Mutational analysis of a minibinder against an Alteribacillus bidgolensis metallo-beta-lactamase superfamily protein

Target, a metallo-beta-lactamase superfamily protein from Alteribacillus bidgolensis: MKKTTLSSSLKNENLINGLSGWKIIEMPGHAKTHVSMLREEDGCFIGGDHILGHVSSNAIIEAPYPGEKNRSRSLLQYREALEKCTHLPIDKVHPGHGETVINVNDLINSRLKDQEARAEQLLNLLKKHGTKDCYQICALFFKEVVDIQPDLTMSEILGHLDLLEEKNLLSVTVQKNKLYYSA

Starting design, a helical minibinder of 70 residues: MTKKEIIEELMDLLEQLLVLPFGDDEENYQLRSNAISALSNVAKKLFGGNSKDDSIKVIKFVKEYLKKNQ

Structure prediction before any mutation:
């Protein structure tokens, strides 16, 4: 990315002749080498497939990076990226695959709203059923899907538990290295 | 172990690997990352033809890793 700005001595807007008018956007997330580019002239946005592609992205289960004390809070980072995008003049998104995404602000707002609604649904589930471990939450929320796609359902639940924890609506206890969640 | 018990154990081990604090050197990160990947692959393939024996072997390996590194 630094090489694409080698022409910065000419003009800010003309930092790189083939990329004149493009702004490099760094997004929060576990993939620290992923950058997006925005052409502010017409709102063209590229390289943000994991943020603004056709399919809403939730975090993949990954270990913390070396030297990091805690795992990445990937849903929270995704929400931060979405919120950052609301402050950019994005008109259309060209994903690496699939059709161009338009109505970008509606997409962002819909995803943020869906995440809030899912977190509220999870909170109500915990209030109704009491303290549960992760498998029990997945089974209550996703029924038989937990037994078919346990990694995907776990990732979804952990992300929304992180959102509830950020809001100070969640209690976590540990017994014999097993985590239990309560509202 | 029943299939349901294997899944429950896989999720518990994945959660321990993801959430609980562990050592911070590069070798430990790589072993932890490999354990997470192995468990995730078992979880994805449990309905795709992996034997229960293979799933139990991975579970046992990860339990030994957790015991050694806690």
């Amino acid at each position: 990315m630094k090489k694409t700005t080698l022409s910065s001595s000419l003009k800010n807007e003309n930092l790189i002749n083939g990329l004149s008018g493009w702004k490099i956007i760094e997004m929060p997330g576990h993939a620290k080498t992923h950058v997006s580019m925005l052409r502010e002239e017409d709102g063209c946005f590229i390289g943000g497939d994991h943020i603004l592609g056709h399919v809403s992205s939730n975090a993949i289960i990954e270990a913390p990076y070396p030297g990091e004390k805690n795992r990445s809070r990937s849903l929270l980072q995704y929400r931060e990226a979405l919120e950052k995008c609301t402050h950019l003049p994005i008109d259309k998104v060209h994903p690496g695959h699939g059709e161009t995404v338009i109505n970008v602000n509606d997409l962002i707002n819909s995803r943020l709203k869906d995440q809030e609604a899912r977190a509220e649904q999870l909170l109500n589930l915990l209030k109704k059923h009491g303290t549960k471990d992760c498998y029990q939450i997945c089974a209550l929320f996703f029924k038989e899907v937990v037994d078919i796609q346990p990694d995907l359902t776990m990732s979804e639940i952990l992300g929304h538990l992180d959102l509830l924890e950020e809001k100070n609506l969640l209690s976590v206890t540990v017994q014999k290295n097993k985590l239990y969640y309560s509202a | 172990m029943t299939k349901k018990e294997i899944i429950e154990e896989l999720m518990d081990l994945l959660e321990q690997l993801l959430v609980l604090p562990f050592g911070d050197d590069e070798e430990n990160y790589q072993l932890r990352s490999n354990a997470i990947s192995a468990l995730s692959n078992v979880a994805k393939k449990l309905f795709g033809g992996n034997s229960k024996d293979d799933s139990i072997k991975v579970i046992k390996f990860v339990k030994e890793y957790l015991k050694k590194n806690q």

The site spans a target loop around Ile61 to Arg71, a helical region that includes Tyr135, Pro150 and Met154, and a stretch from Asn177 to Tyr181. The binder meets it mainly through helices 1 and 2. All structures and binding effects described here are computed, not measured. Each design is compared with the working design, the best one up to that point, which is initially the starting sequence.

With D24E/I36V in place, the target is predicted to be engaged about as well as by the starting design. In helix 2, the smaller Val36 keeps the contact that Ile36 makes with target Ala63. Loop residue 24 has no steady partner as aspartate and reaches target Lys69 as glutamate, without evident benefit. Neither mutation is kept.

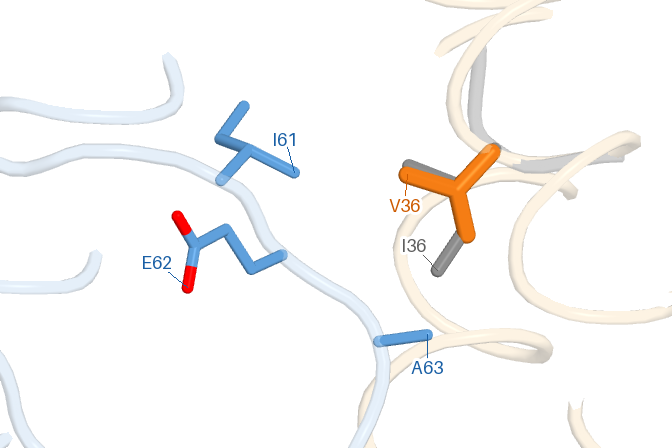
I36V near target Ile61, Glu62 and Ala63, with the old side chain in gray, the new one in orange and target residues in blue. Each close-up shows one of several predicted models, with close polar atoms joined by dashes; the discussion ignores those that don't recur across predictions.

E8S/Q16K/R32K pushes predicted binding downward, and no reliable pose is obtained. The original Glu8, Gln16 and Arg32 rest against target Tyr135, Asn177 and Pro64, respectively. Serine removes a negative charge near target Asp133 but may also give up contact with Tyr135. The loss cannot be assigned to any one mutation.

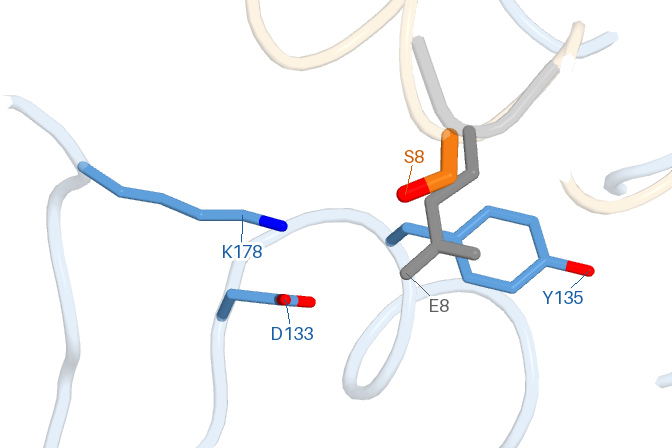
E8S with target Asp133, Tyr135 and Lys178.

Within the binder, the L18D change sharply decreases predicted affinity for the target. Leu18, in helix 1, lies against target Ile61 and Arg71, whereas the aspartate variant cannot be placed with confidence. Although an arginine is nearby, a short, charged side chain is probably a poor substitute for nonpolar contact here.

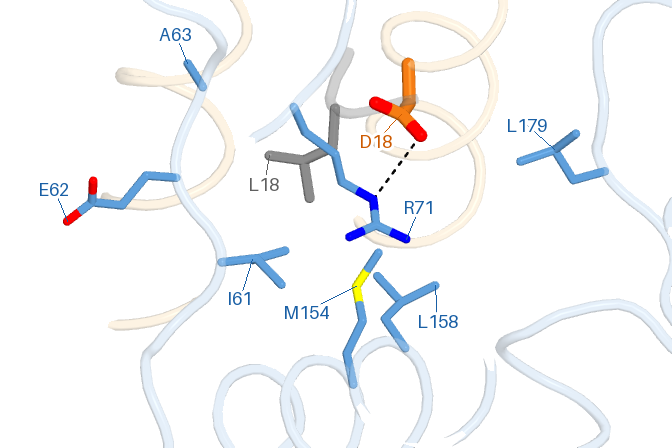
L18D with target Ile61, Arg71 and surrounding residues.

The Q16E variant shows essentially unchanged binding in the model. Glutamate is nearly the same shape as glutamine and keeps its contact with target Asn177. Binder Asp12 gains a salt bridge to target Lys178 but also approaches the like-charged Asp133, and these effects may offset each other. The mutation is not retained.

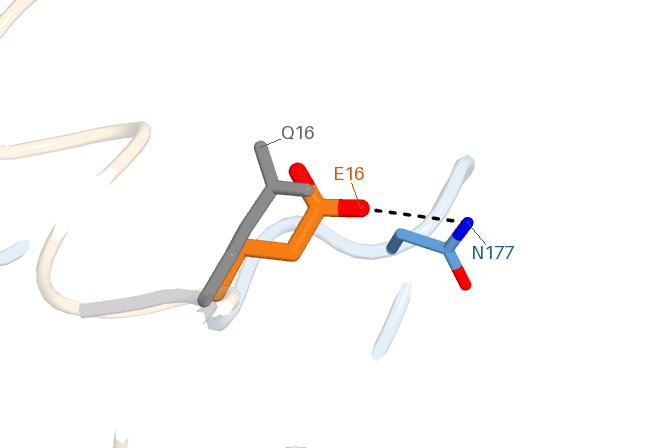
Q16E with target Asn177.

The outcome for M11I/F61K is improved predicted binding, and this becomes the working design. In helix 1, Ile11 keeps the contacts of Met11 with target Tyr135, Cys138, Pro150 and Met154, while exchanging Val146 for Cys134. Binder Ile7 now reaches Val146, and Leu10 meets Pro150. Binder position 61, in helix 3, has no steady target contact before or after. A better fit of isoleucine in this largely nonpolar pocket is plausible, but the two mutations are not separated.

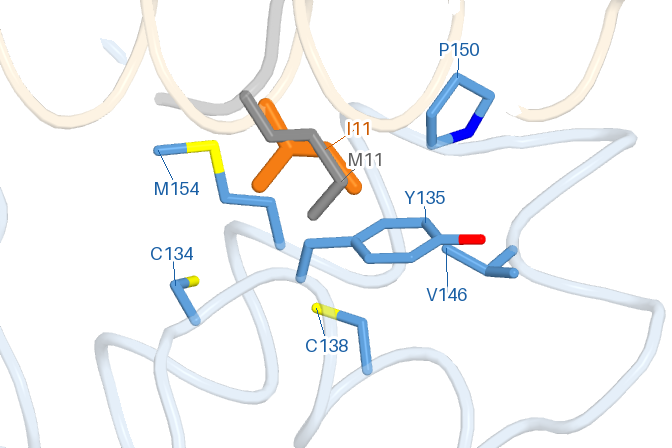
M11I with target Cys134, Tyr135, Cys138, Val146, Pro150 and Met154.

With I11M/N28D/S40A in place, the modelled binder engages the target less well than the working design does. Met11 returns to its earlier contacts, regaining target Val146 and losing Cys134. Position 28 stays off the interface, and Ala40 loses the marginal contact of Ser40 with target Asp151. Because binder Lys61 is still present, the result is consistent with a preference for isoleucine at position 11, though the helix 2 mutations may contribute.

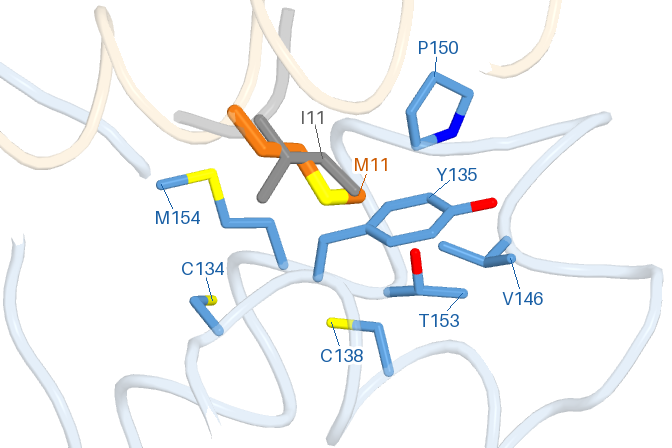
I11M with target Cys134, Val146, Met154 and neighboring residues.

Q16Y drives predicted binding far downward. In the working design, Gln16 only grazes target Asn177, yet tyrosine leaves no dependable pose. The aromatic ring may be too bulky where glutamine and glutamate fit, but so light a contact does not explain so large a loss.

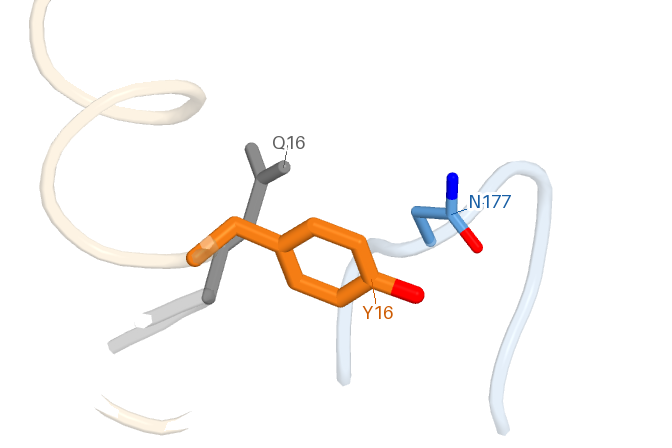
Q16Y, overlaid on the earlier design's pose, with target Asn177.

The L18I/D24E change does not appreciably alter the binder's computed affinity. Leu18 contacts target Ile61 and Glu62 in the working design, whereas Ile18 shifts to Ile60 and Arg71. Glu24 loses the faint contact of Asp24 with target Pro66 and Gly67. The mutations may each be neutral or may cancel, and the pair is set aside.

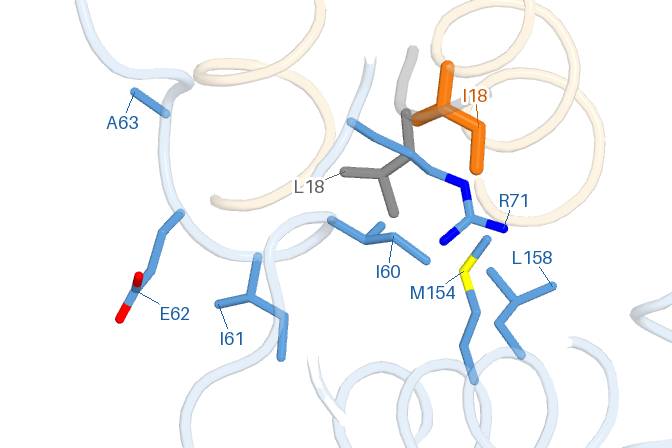
L18I with target Ile60, Ile61, Glu62 and Arg71.

The K4Q/I11T variant shows poorer predicted binding. Thr11 still touches target Cys134, Tyr135 and Met154 but no longer reaches Cys138 or Pro150. Threonine is branched like isoleucine but smaller and polar, which probably suits the pocket less well. Position 4 only brushes target Tyr135 in either form, although losing its positive charge could also matter.

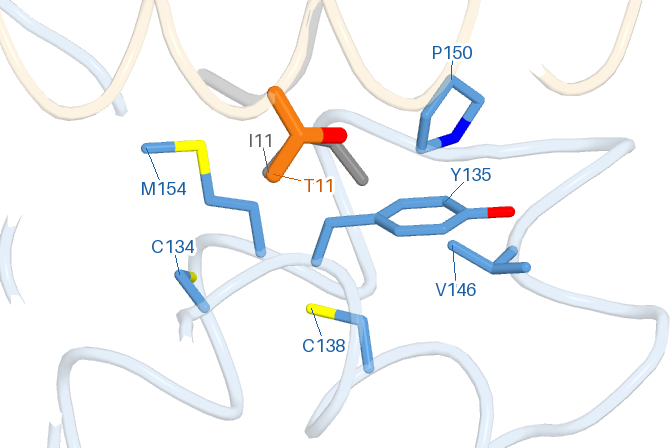
I11T with target Cys134, Tyr135, Cys138, Pro150 and Met154.

For I11R/Y29G/Q70L, the prediction is much poorer binding, with no credible pose. Arginine introduces a long, charged side chain at the nonpolar pocket. Glycine removes the Tyr29 ring, which lies along target Ala63, Pro64, Tyr65 and Pro66, and may also destabilize helix 2. Either could account for the loss, while the terminal Gln70 has only a slight contact with target Asn177 to give up.

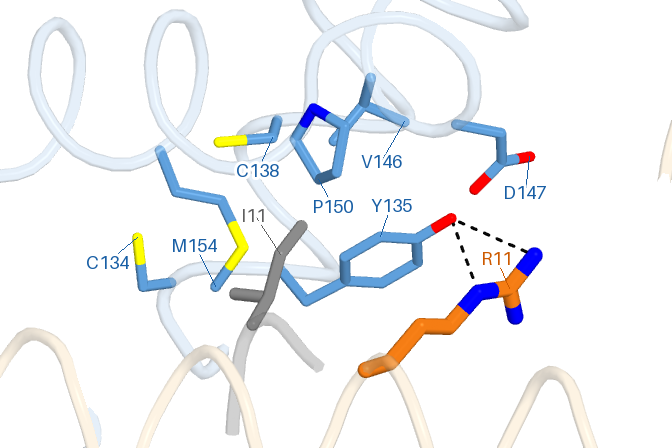
I11R with target Tyr135, Cys138, Pro150, Met154 and neighboring residues.

With I11F in place, predicted engagement of the target is weaker than in the working design. Phe11 keeps every partner of Ile11 and adds target Val146, but binder Ile7 loses Val146 and binder Ile36 loses target Ile61. The ring may be too large to sit in the pocket without displacing the binder. Touching more of the target is not enough to improve this design.

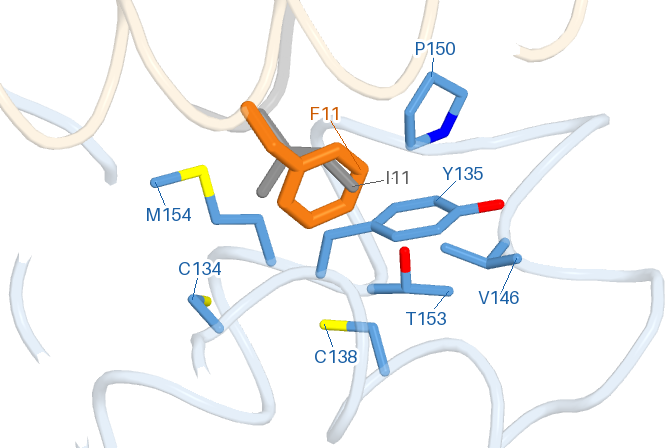
I11F with target Cys134, Tyr135, Cys138, Val146, Pro150 and Met154.

I11V/E15M leaves predicted binding about where it was. Like threonine, Val11 falls short of target Cys138 and Pro150. In helix 1, Met15 gives up the hydrogen bond from Glu15 to target Tyr181 but lies against Cys134, Met154, Leu158 and Tyr181. This added nonpolar contact may compensate for the smaller valine, or both mutations may simply be tolerated. Neither is carried forward.

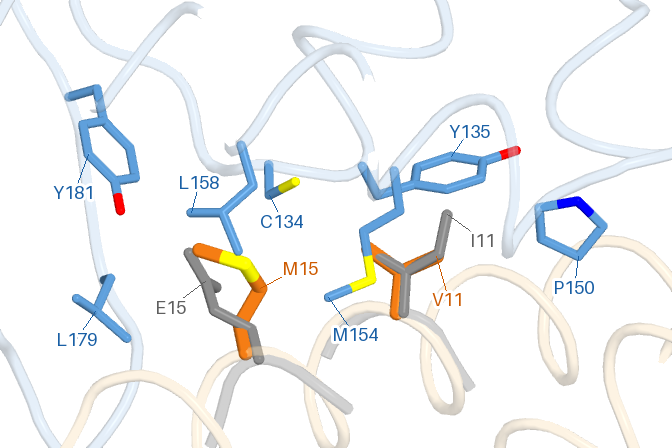
I11V/E15M with target Cys134, Tyr135, Met154, Leu158 and Tyr181.

The E8D/L18A change greatly decreases the binder's expected affinity, and its placement becomes uncertain. Asp8 keeps the negative charge that sits near target Asp133, with less reach toward Tyr135. Ala18 lacks most of the side chain that meets target Ile61 and Glu62. Together with L18D, this suggests that position 18 needs nonpolar bulk, although E8D may share responsibility.

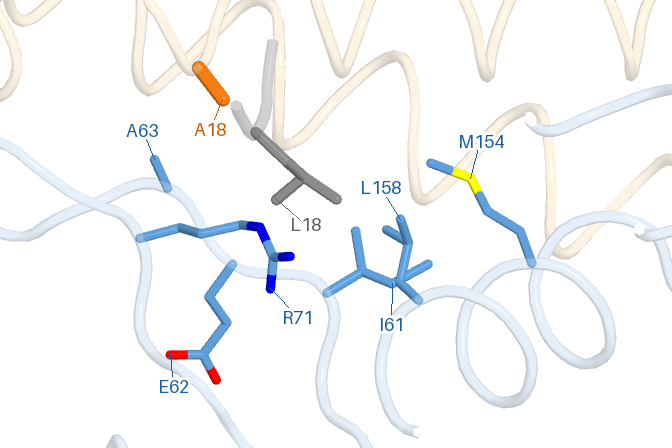
L18A, overlaid on the earlier design's pose, with target Ile61, Glu62 and nearby residues.

The I11L/E15D/I36V variant shows far poorer binding in the model and yields no trustworthy pose. Leucine moves the branch point of the side chain in the pocket, Asp15 may be too short to hydrogen bond with target Tyr181, and Val36 offers less surface to target Ile61 and Ala63. I36V was tolerated in an earlier combination, which points tentatively to the helix 1 mutations.

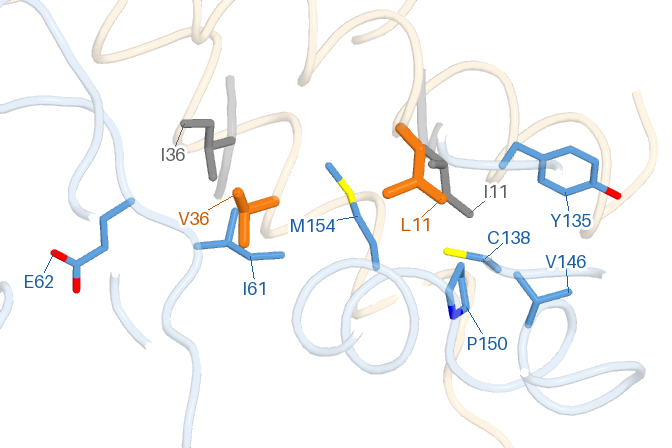
I11L and I36V, overlaid on the earlier design's pose, with target Ile61, Tyr135, Pro150 and Met154.

The result for L18Q is much poorer predicted binding, with no well-defined complex. Glutamine is uncharged and close to leucine in size, but it brings a polar amide to the spot beside target Ile61 and Glu62. The loss seen with aspartate is therefore probably not due to charge alone, and this position appears to need a hydrophobic side chain.

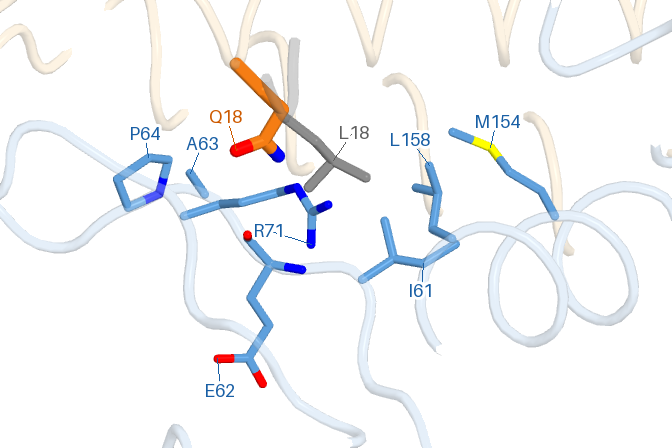
L18Q, overlaid on the earlier design's pose, with target Ile61, Glu62 and Arg71.

With L18I in place, the target is predicted to be engaged better than before, and this variant becomes the working design. Ile18 keeps the leucine's contacts with target Ile61 and Glu62 and adds Arg71, while binder Ile36 also reaches Glu62. Isoleucine seems to preserve the nonpolar character while fitting the loop more closely. The same mutation gave no gain alongside D24E, so its benefit may depend on the neighboring binder loop.

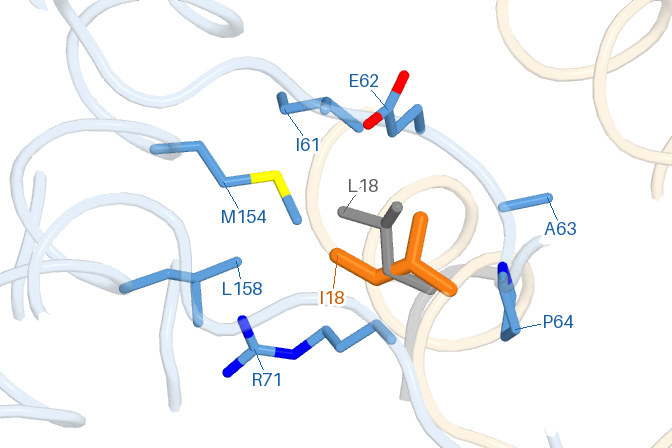
L18I with target Ile61, Glu62, Arg71 and surrounding residues.

V19M/S40I moves predicted binding little in either direction. At the end of helix 1, Met19 keeps the contact of Val19 with target Leu179 and extends to Arg71, while Ile40 only skims target Ile61 and Asp151. Elsewhere, binder Ala43 gains Asp151, but Lys4 loses a salt bridge to target Asp147 and Glu15 loses target Met154. Gains and losses may balance, and the pair is not kept.

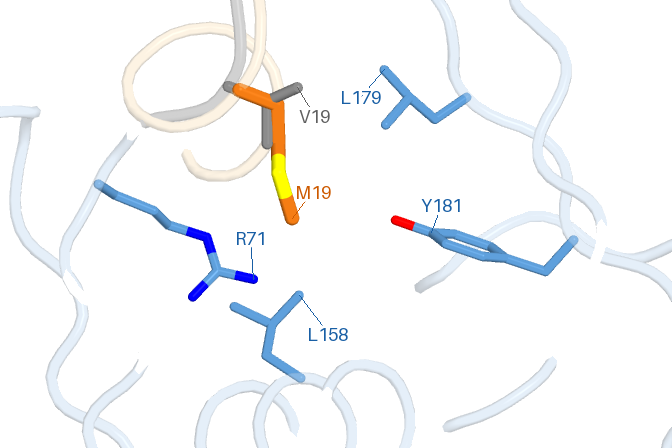
V19M with target Arg71, Leu158, Leu179 and Tyr181.

Within the binder, the E8R/V19M/F47K change increases predicted affinity, and all three mutations are kept. Arg8 replaces a like-charge pairing with a salt bridge to target Asp133 and still rests on Tyr135, though it lies near the positive Lys178. Binder Asp12 forms a salt bridge with Lys178, while also sitting near Asp133. Met19 reaches target Arg71 and Leu158 as well as Leu179, and Lys47 keeps the contact of Phe47 with target Ile148. The charge reversal is a plausible source of the gain, since V19M gave none alongside S40I, but no variant isolates it.

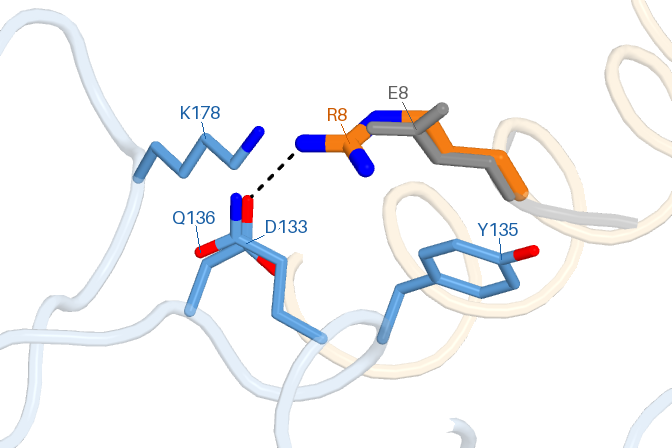
E8R with target Asp133, Tyr135, Gln136 and Lys178.

The best design overall carries E8R/M11I/L18I/V19M/F47K/F61K. It is predicted to bind far better than the starting design, with a confidently modelled interface.

Final sequence: MTKKEIIRELIDLLEQLIMLPFGDDEENYQLRSNAISALSNVAKKLKGGNSKDDSIKVIKKVKEYLKKNQ

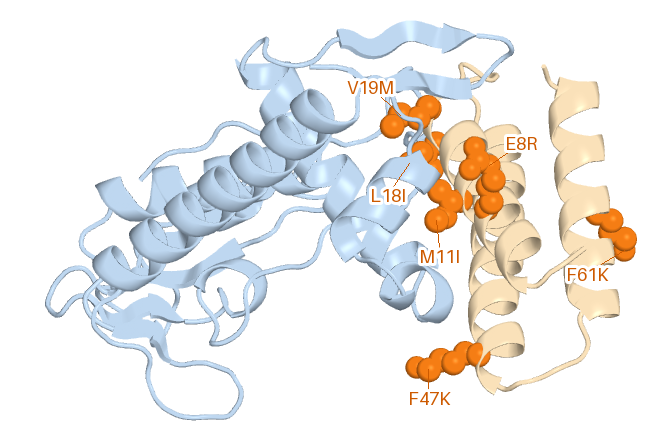
The final complex, with the target in pale blue, the binder in pale orange and side chains that differ from the start as orange spheres.

For this target, the predictions favor an interface built on two nonpolar anchors in binder helix 1. Position 11 needs a medium-sized hydrophobic side chain for the pocket formed by target Cys134, Tyr135, Cys138, Pro150 and Met154. Isoleucine appears in the best designs, and valine is tolerated together with Met15. Position 18 needs a similar side chain against target Ile61, Glu62 and Arg71, with isoleucine preferred over leucine.

Support for the surrounding positions comes from combined mutations and modelled contacts. The favored arrangement has a long, positive residue at position 8 facing target Asp133, with binder Lys4 and Asp12 paired to target Asp147 and Lys178. Glu15 hydrogen bonds to target Tyr181, Met19 covers target Leu158 and Leu179, and Tyr29, Arg32 and Ile36 line the target loop from Glu62 to Pro66.

The clearest things to avoid, each predicted to weaken binding on its own, are aspartate or glutamine at position 18, phenylalanine at position 11 and tyrosine at position 16. Combined mutations also argue, less firmly, against methionine, leucine, threonine or arginine at position 11, aspartate at position 15, alanine at position 18 and removal of the Tyr29 ring.